The target was a mycothiol-dependent maleylpyruvate isomerase metal-binding domain-containing protein from the bacterial candidate phyla. Its site combined a largely hydrophobic helical surface, a cluster of histidines and flanking loops rich in charged residues.

Target sequence: MTAKDELLNAGAREHKAFHEALRGLNEEQMTEVWLGTWSVKDIVAHMSGWHREMGAALERIARGERPIPEGVRYDDVDAWNAGFAAAARDAKVADVLLEFDKSHASFMHVAATVSAERYQPGKTAYKIVDLNSAHHYKEHGDQIRAWRTTRGI

Starting minibinder, 93 residues: RRRDDDDDFDDEGNPEGQFFAVAAFLMSGASNALLMAYLEALESSGRASPFVRALLRLMRRTPGLSEEEQRRLIQELLRRYQDEFERRRRRRQ

A model of the two together, with the target as the first chain:
């Protein structure tokens, strides 16, 4: 099994595990603020935002282009994350979850089209896919599970 | 054709790629411990850019700060280095 296959398979497994971490939460619980200024809904929304942004960056790298387009700044991370959460402010929880599944599928599709040689250890494309799939889902899934334990929910 | 900048932005040693990866760590909400592990791997393999070395120094000198406070300092460093990358991009016409 190639490094690419392992990476994509881990993304699929952790996507499923993340949904399992949400099982049984109602809309009130999904919108309760507990992680700084964020709810579970905000966590999910920002992951979708990253799927869209990093999927585009991955395509640029695959074409031999700079991952950071002219005029785009990534030096205010909090503003980017706040923007992703704010864009979903009025969306219903069900719609945010639906967008997450769509953005996951779109991102993983882009990742699958990139040649296996770009997924060698140390390559930037490897980091982009890992950070925006398996690792991202596990990190936030673990946070959600810990919160639920603390709350007895 | 060859420049001082690495034209393979996917390469592990490419400074702009390293900058982008750090930004991605912060934007994804990845822990500072995970970020540190990435930076230390670059250092141990001899591929750490001046940006990565400066960032390692910053993070090693601030272990008493909260993750949020440390991330604010990291973002200030990102601002300086993105300005530098943009200046270099303009000079290489």
């Amino acid at each position: 099994m190639t490094a690419k296959d392992e990476l994509l398979n881990a993304g699929a497994r952790e996507h499923k595990a993340f949904h399992e971490a949400l099982r049984g939460l109602n809309e009130e619980q999904m919108t309760e603020v507990w992680l700084g200024t964020w709810s579970v809904k905000d966590i999910v929304a920002h992951m979708s935002g990253w799927h869209r942004e990093m999927g585009a960056a991955l395509e640029r790298i695959a074409r031999g282009e700079r991952p950071i387009p002219e005029g785009v700044r990534y030096d205010d991370v909090d503003a980017w994350n706040a923007g992703f959460a704010a864009a979903a402010r009025d969306a219903k929880v069900a719609d945010v979850l639906l967008e997450f599944d769509k953005s996951h599928a779109s991102f993983m599709h882009v990742a699958a089209t990139v040649s296996a040689e770009r997924y060698q250890p140390g390559k930037t494309a490897y980091k982009i896919v890992d950070l925006n799939s398996a690792h991202h889902y596990k990190e936030h899934g673990d946070q959600i599970r810990a919160w639920r334990t603390t709350r007895g929910i | 054709r060859r420049r001082d900048d690495d034209d393979d932005f996917d390469d592990e040693g490419n400074p702009e790629g390293q900058f982008f990866a750090v930004a991605a760590f912060l934007m994804s909400g990845a822990s500072n411990a995970l970020l540190m592990a990435y930076l230390e791997a670059l250092e141990s393999s001899g591929r750490a850019s001046p940006f990565v070395r400066a960032l390692l120094r910053l993070m090693r000198r601030t272990p008493g700060l909260s993750e949020e406070e440390q991330r604010r300092l990291i973002q200030e460093l990102l601002r300086r280095y993105q300005d530098e990358f943009e200046r270099r991009r303009r000079r290489r016409q």

In the starting design, the binder's first helix lay against the hydrophobic surface, its fourth helix followed the target loop around Arg73, and its acidic N-terminal loop reached target Arg118 and Thr124. All structures and effects here came from computational prediction, without experimental confirmation.

The first mutant, Q82N, scored below the starting design. Gln82, on the binder's fourth helix, had hydrogen bonded to the backbone of target Val72 and Tyr74 while resting against Arg73. Asparagine kept only the Arg73 contact. It carries the same amide on a side chain one methylene shorter, so it probably could not reach the backbone.

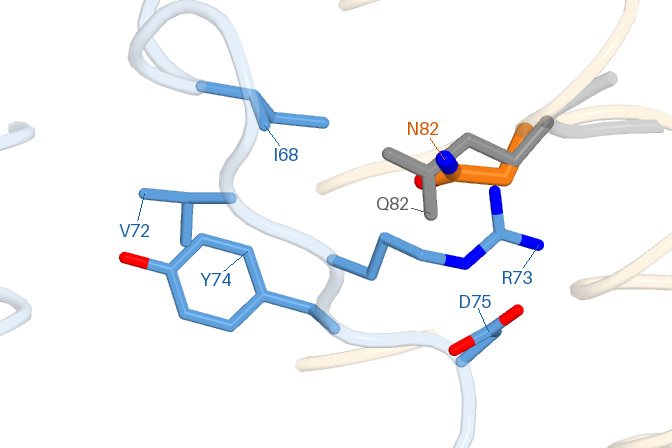
Q82N beside target Val72, Arg73 and Tyr74, with the old side chain gray, the new one orange and target residues blue. Each close-up shows one of several predicted models, with close polar atoms joined by dashes; a bond that most other predictions lack is treated as absent in the text.

Q82D, at the same position, had a strongly negative predicted effect. The binder could not be placed reliably, which left no new contacts to interpret. Aspartate is as short as asparagine and also lacks its side-chain hydrogen bond donor, which may have made it a poorer partner still for backbone carbonyls.

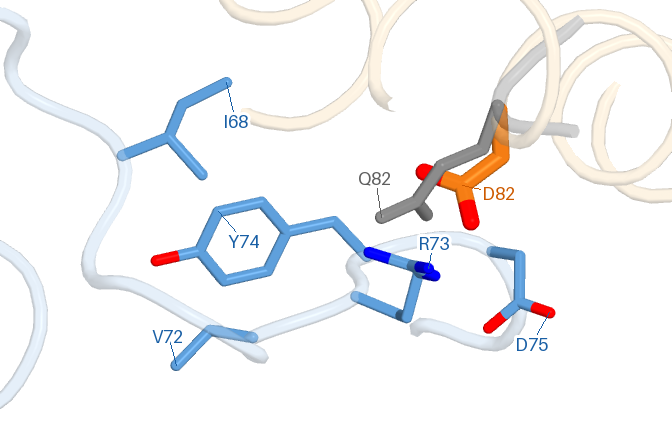
Q82D with the target stretch from Val72 to Asp75.

With L78Y, the modelled interaction got weaker. Leu78, also on the fourth helix, had leaned on target Asp75, and tyrosine touched Tyr74 as well. New polar contacts appeared elsewhere, but binder Gln75 and Asp10 lost hydrogen bonds to the target backbone, and binder Phe19 left target Ile68. The bulky ring may have shifted how the binder sat.

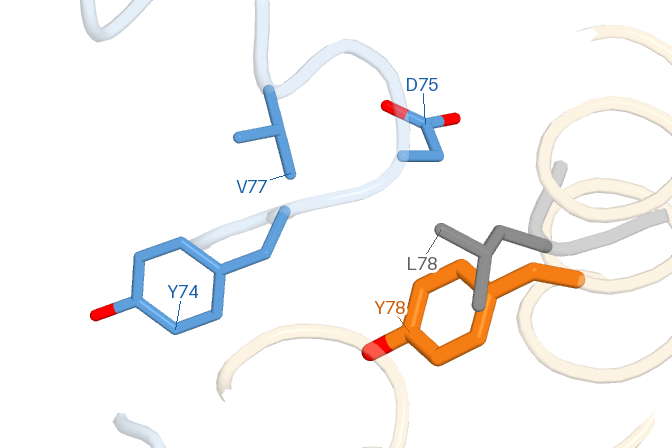
L78Y next to target Tyr74, Asp75 and Val77.

M27I, on the first helix, made no appreciable difference to the prediction. Methionine had nestled among target Trp50, Tyr74, Val77 and Trp80. Isoleucine kept Trp50 and Val77 and added Met54, while its backbone hydrogen bonding moved from Trp50 and Asn81 to His136. One hydrophobic arrangement apparently stood in for another, and the change was not kept.

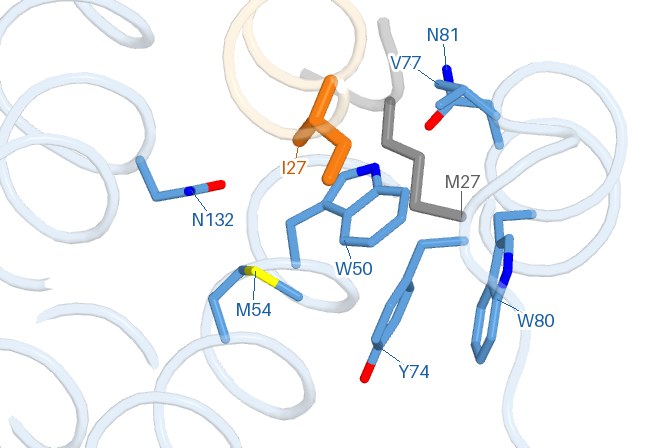
M27I among target Trp50, Met54, Tyr74, Val77 and Trp80.

D10S was expected to hurt binding. Asp10, in the binder's N-terminal loop, had formed a salt bridge with target Arg118, touched Ile61 and Lys123, and hydrogen bonded to the backbone of Thr124 and Ala125. Serine hydrogen bonded to Arg118 and retained the backbone pairing with Thr124, but the rest disappeared. A small neutral hydroxyl seemed unable to replace a carboxylate serving several partners at once.

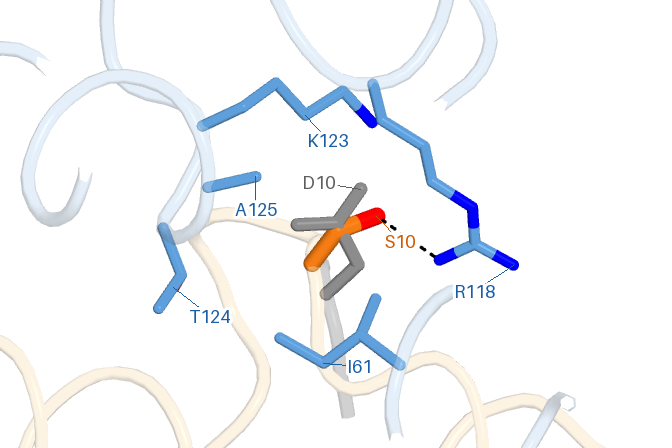
D10S near target Arg118, Thr124 and Ala125.

E16Q scored far below the current lead, which was still the starting design. Glu16, on the first helix, had made a salt bridge with target Arg66, and glutamine reduced this to a hydrogen bond. Binder Asp10 also lost contacts with target Ile61, Thr124 and Ala125. Since glutamate and glutamine are nearly the same shape, the missing charge was the likely cause.

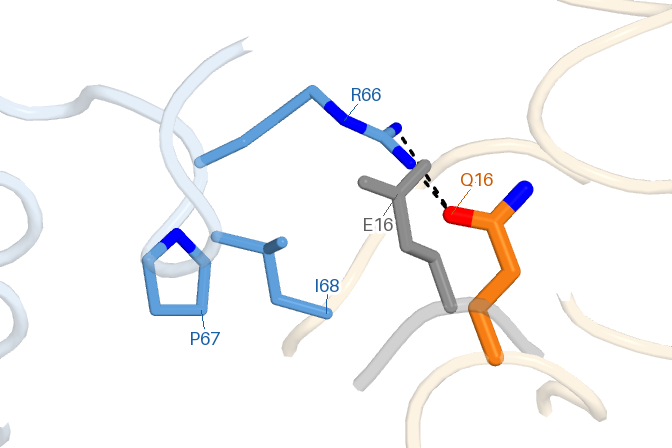
E16Q alongside target Arg66, Pro67 and Ile68.

For E16H, the predicted effect was negative too, though less severe. Histidine gave up the salt bridge and settled against target Pro67 and Ile68, and binder Asp10 suffered the same losses as before. Ring packing may have offered partial compensation, but both replacements pointed toward a need for negative charge here.

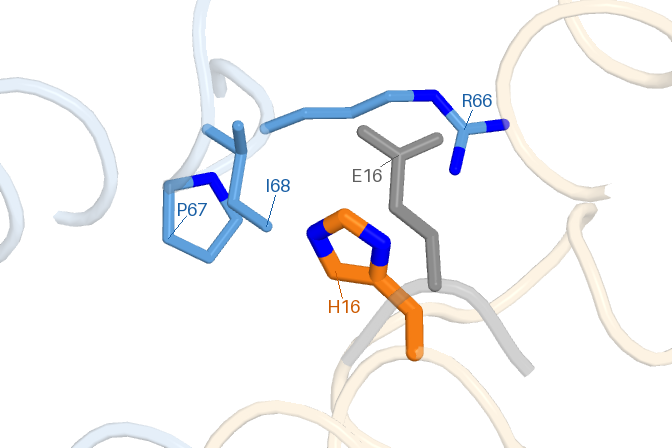
E16H alongside target Arg66, Pro67 and Ile68.

A24K made the modelled interaction much weaker. Ala24, on the first helix, had sat against target Trp50. Lysine instead ran past Met54 and hydrogen bonded to Asn132, while the contacts around binder Asp10 frayed again. A long, charged side chain was probably hard to accommodate on this hydrophobic surface, even with a polar partner available.

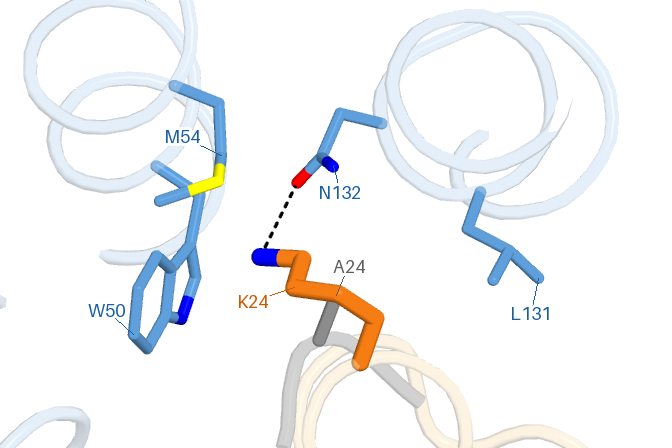
A24K amid target Trp50, Met54, Leu131 and Asn132.

S28Q scored level with the current lead. Ser28, on the first helix, had touched target His136 and used its backbone to hydrogen bond with His136 and His140. Glutamine added packing against Leu131 but lost the hydrogen bond to His136. There seemed to be room for a longer side chain, although this one brought no net gain.

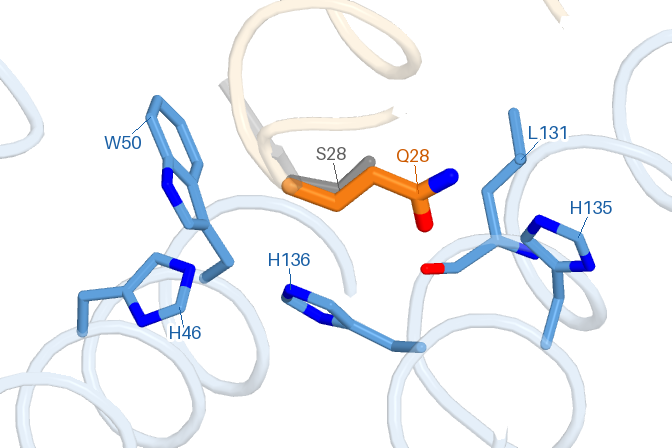
S28Q near target Leu131, His135 and His136.

The predicted effect of M27F was neutral. Phenylalanine preserved the packing against target Trp50, Tyr74 and Val77, exchanged Trp80 for Met54, and lost the backbone hydrogen bonds to Trp50 and Asn81. Together with M27I, this suggested a pocket tolerant of different hydrophobic shapes. Methionine stayed.

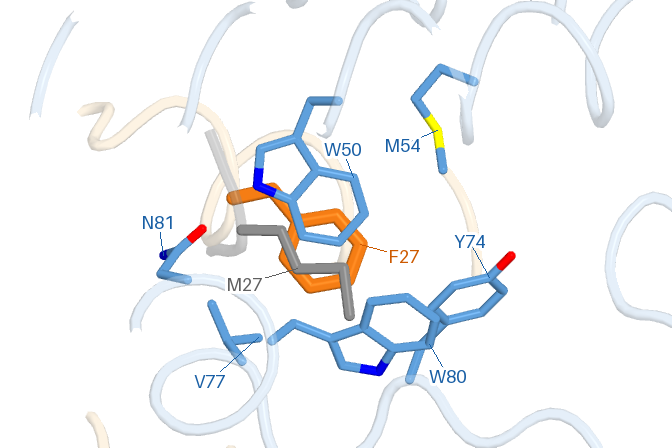
M27F among target Trp50, Met54, Tyr74 and Val77.

L78M scored above the starting design and became the current lead. Methionine lay against target Asp75 just as leucine had, and the only new feature elsewhere was binder Arg92 approaching the like-charged target Arg66. The contacts therefore did not explain the gain. Possibly a flexible, unbranched chain fitted this loop better than either leucine or tyrosine.

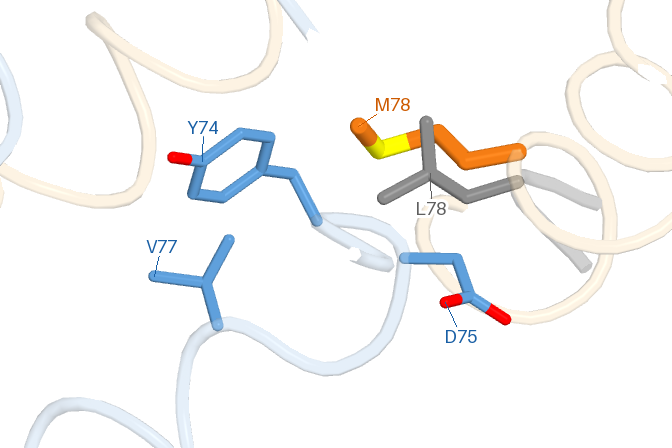
L78M next to target Tyr74, Asp75 and Val77.

R92Y, made with Met78 in place, left the modelled interaction about as strong as before. The change removed the fourth helix's Arg92 from the vicinity of target Arg66, but tyrosine found no consistent partner. The apparent repulsion may have cost little so near the binder's C terminus, and arginine was retained.

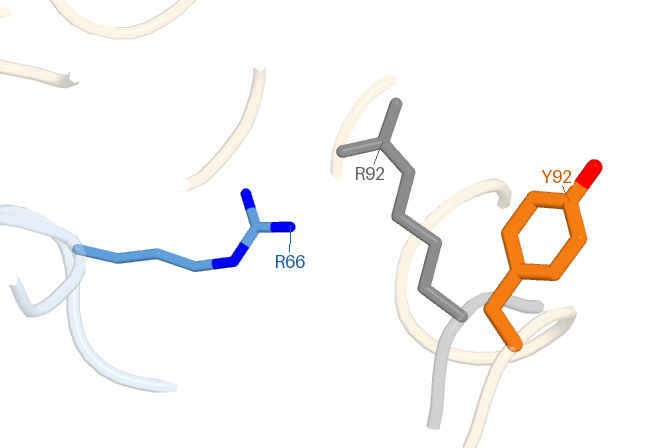
R92Y with target Arg66.

The double mutant F19N and F20G fell far below the current lead. On the first helix, Phe19 had touched target Ile68, while Phe20 had filled a pocket formed by Met54, Ala57, Pro67, Ile68, Tyr74 and Ile128. No dependable binding arrangement emerged for the mutant. Emptying that pocket was a plausible cause, and glycine also tends to destabilize helices, but neither change was tested alone.

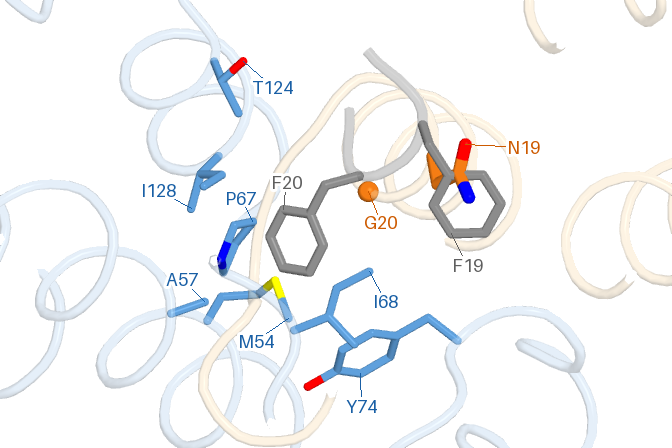
F19N and F20G, overlaid on the earlier design's pose, with target Met54, Ala57, Pro67, Ile68, Tyr74 and Ile128.

F25Y and S28E together had a positive predicted effect, and both first-helix changes joined Met78 in the current lead. Binder Phe25 had been resting on target Lys127 and Leu131; tyrosine kept the Leu131 contact and hydrogen bonded to Lys127. Binder Ser28 had by then been touching target Leu131 and His136; glutamate kept both and added packing and a hydrogen bond with His135. The backbone of binder Met27 also regained its hydrogen bond to target Asn81. Adding polar partners while preserving most of the packing probably helped, though the credit could not be divided between the changes.

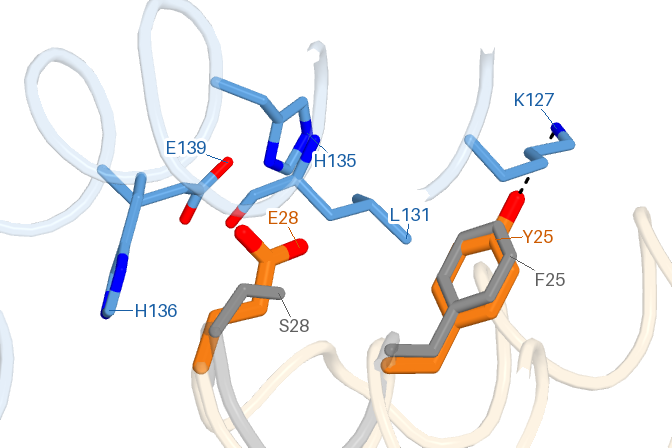
F25Y and S28E facing target Lys127, Leu131, His135, His136 and Glu139.

R79Q was expected neither to help nor to hurt, and it was not carried forward. In the current lead, Arg79 on the fourth helix formed a salt bridge with target Asp75. Glutamine lost that pairing but still lay against Asp75 and kept the backbone hydrogen bond to Arg73. This salt bridge appeared far more dispensable than the one made by binder Glu16.

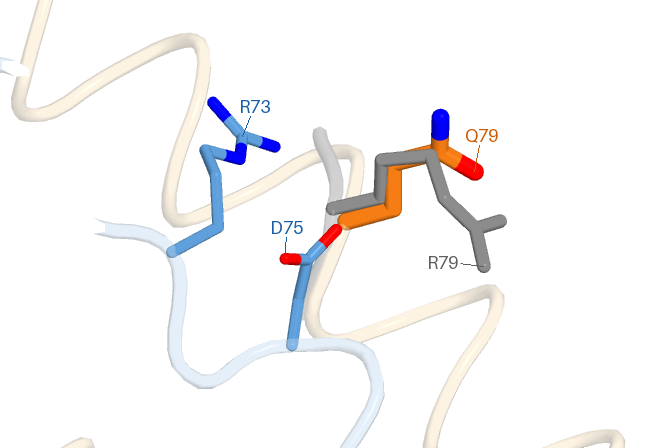
R79Q beside target Arg73 and Asp75.

With E12K, the modelled interaction got much weaker. Glu12, in the N-terminal loop, had only rested against target Gly122, and lysine made no lasting contact. However, nearby binder Asp10 lost its packing against target Ile61 and Arg118, along with its backbone pairing to Thr124. Reversing the charge near target Lys123 may have pushed the loop out of position.

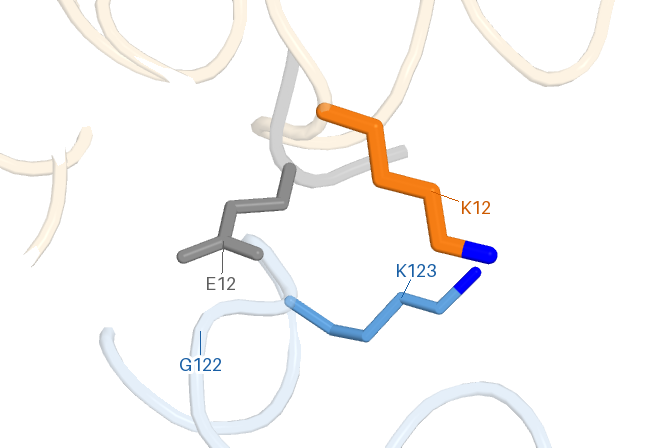
E12K near target Gly122 and Lys123.

A21V was expected to help, and the mutant became the current lead. Ala21, on the first helix, had only grazed target Leu131, whereas valine made contact with Thr124 and Lys127. Its extra methyl groups probably filled a small gap against the nonpolar portions of those residues.

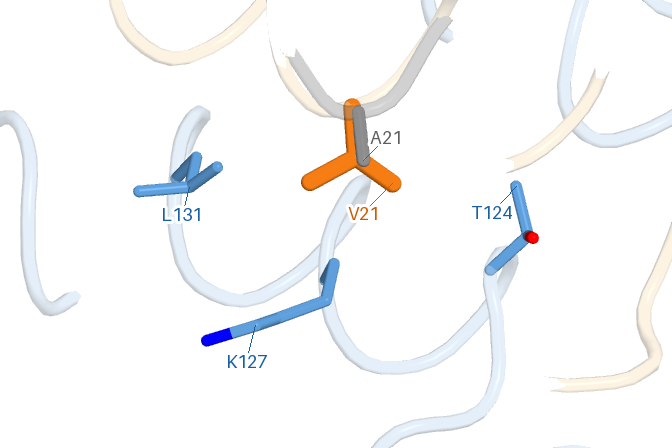
A21V with target Thr124, Lys127 and Leu131.

That mutant was the best design overall, combining A21V, F25Y, S28E and L78M. It scored far above the starting design, and its interface was predicted with confidence.

Final sequence: RRRDDDDDFDDEGNPEGQFFVVAAYLMEGASNALLMAYLEALESSGRASPFVRALLRLMRRTPGLSEEEQRRLIQELMRRYQDEFERRRRRRQ

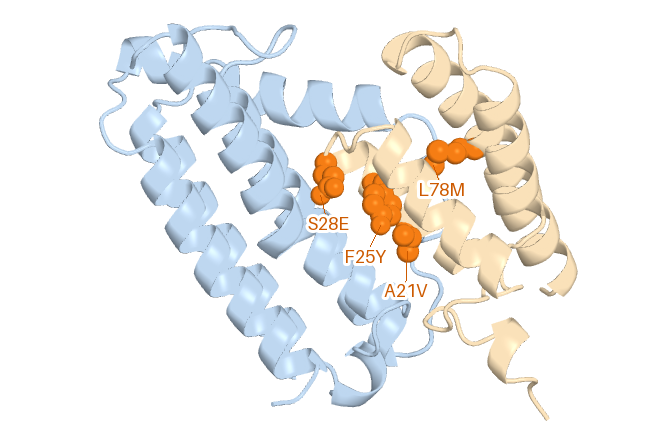
The whole final complex, with the target pale blue, the binder pale orange and side chains that differ from the start as orange spheres.

For this target, the predictions favored a hydrophobic face on the binder's first helix. That meant keeping Phe19 and Phe20 against the patch around target Ile68, with valine at binder position 21 and a small residue such as alanine at 24. Position 27 accepted methionine, isoleucine or phenylalanine. Beside this face, binder Tyr25 and Glu28 were favored as a pair, offering hydrogen bonds to target Lys127 and His135.

Around that center, the predictions favored acidic side chains at binder positions 10, 12 and 16, facing target Arg118, the Gly122 loop and Arg66, respectively. On the fourth helix they preferred methionine at 78 and glutamine at 82, long enough to reach the target backbone, while positions 79 and 92 tolerated the replacements tried. The changes to avoid were removing or reversing those negative charges, shortening position 82, placing lysine at 24 or tyrosine at 78, and stripping the rings from 19 and 20 together.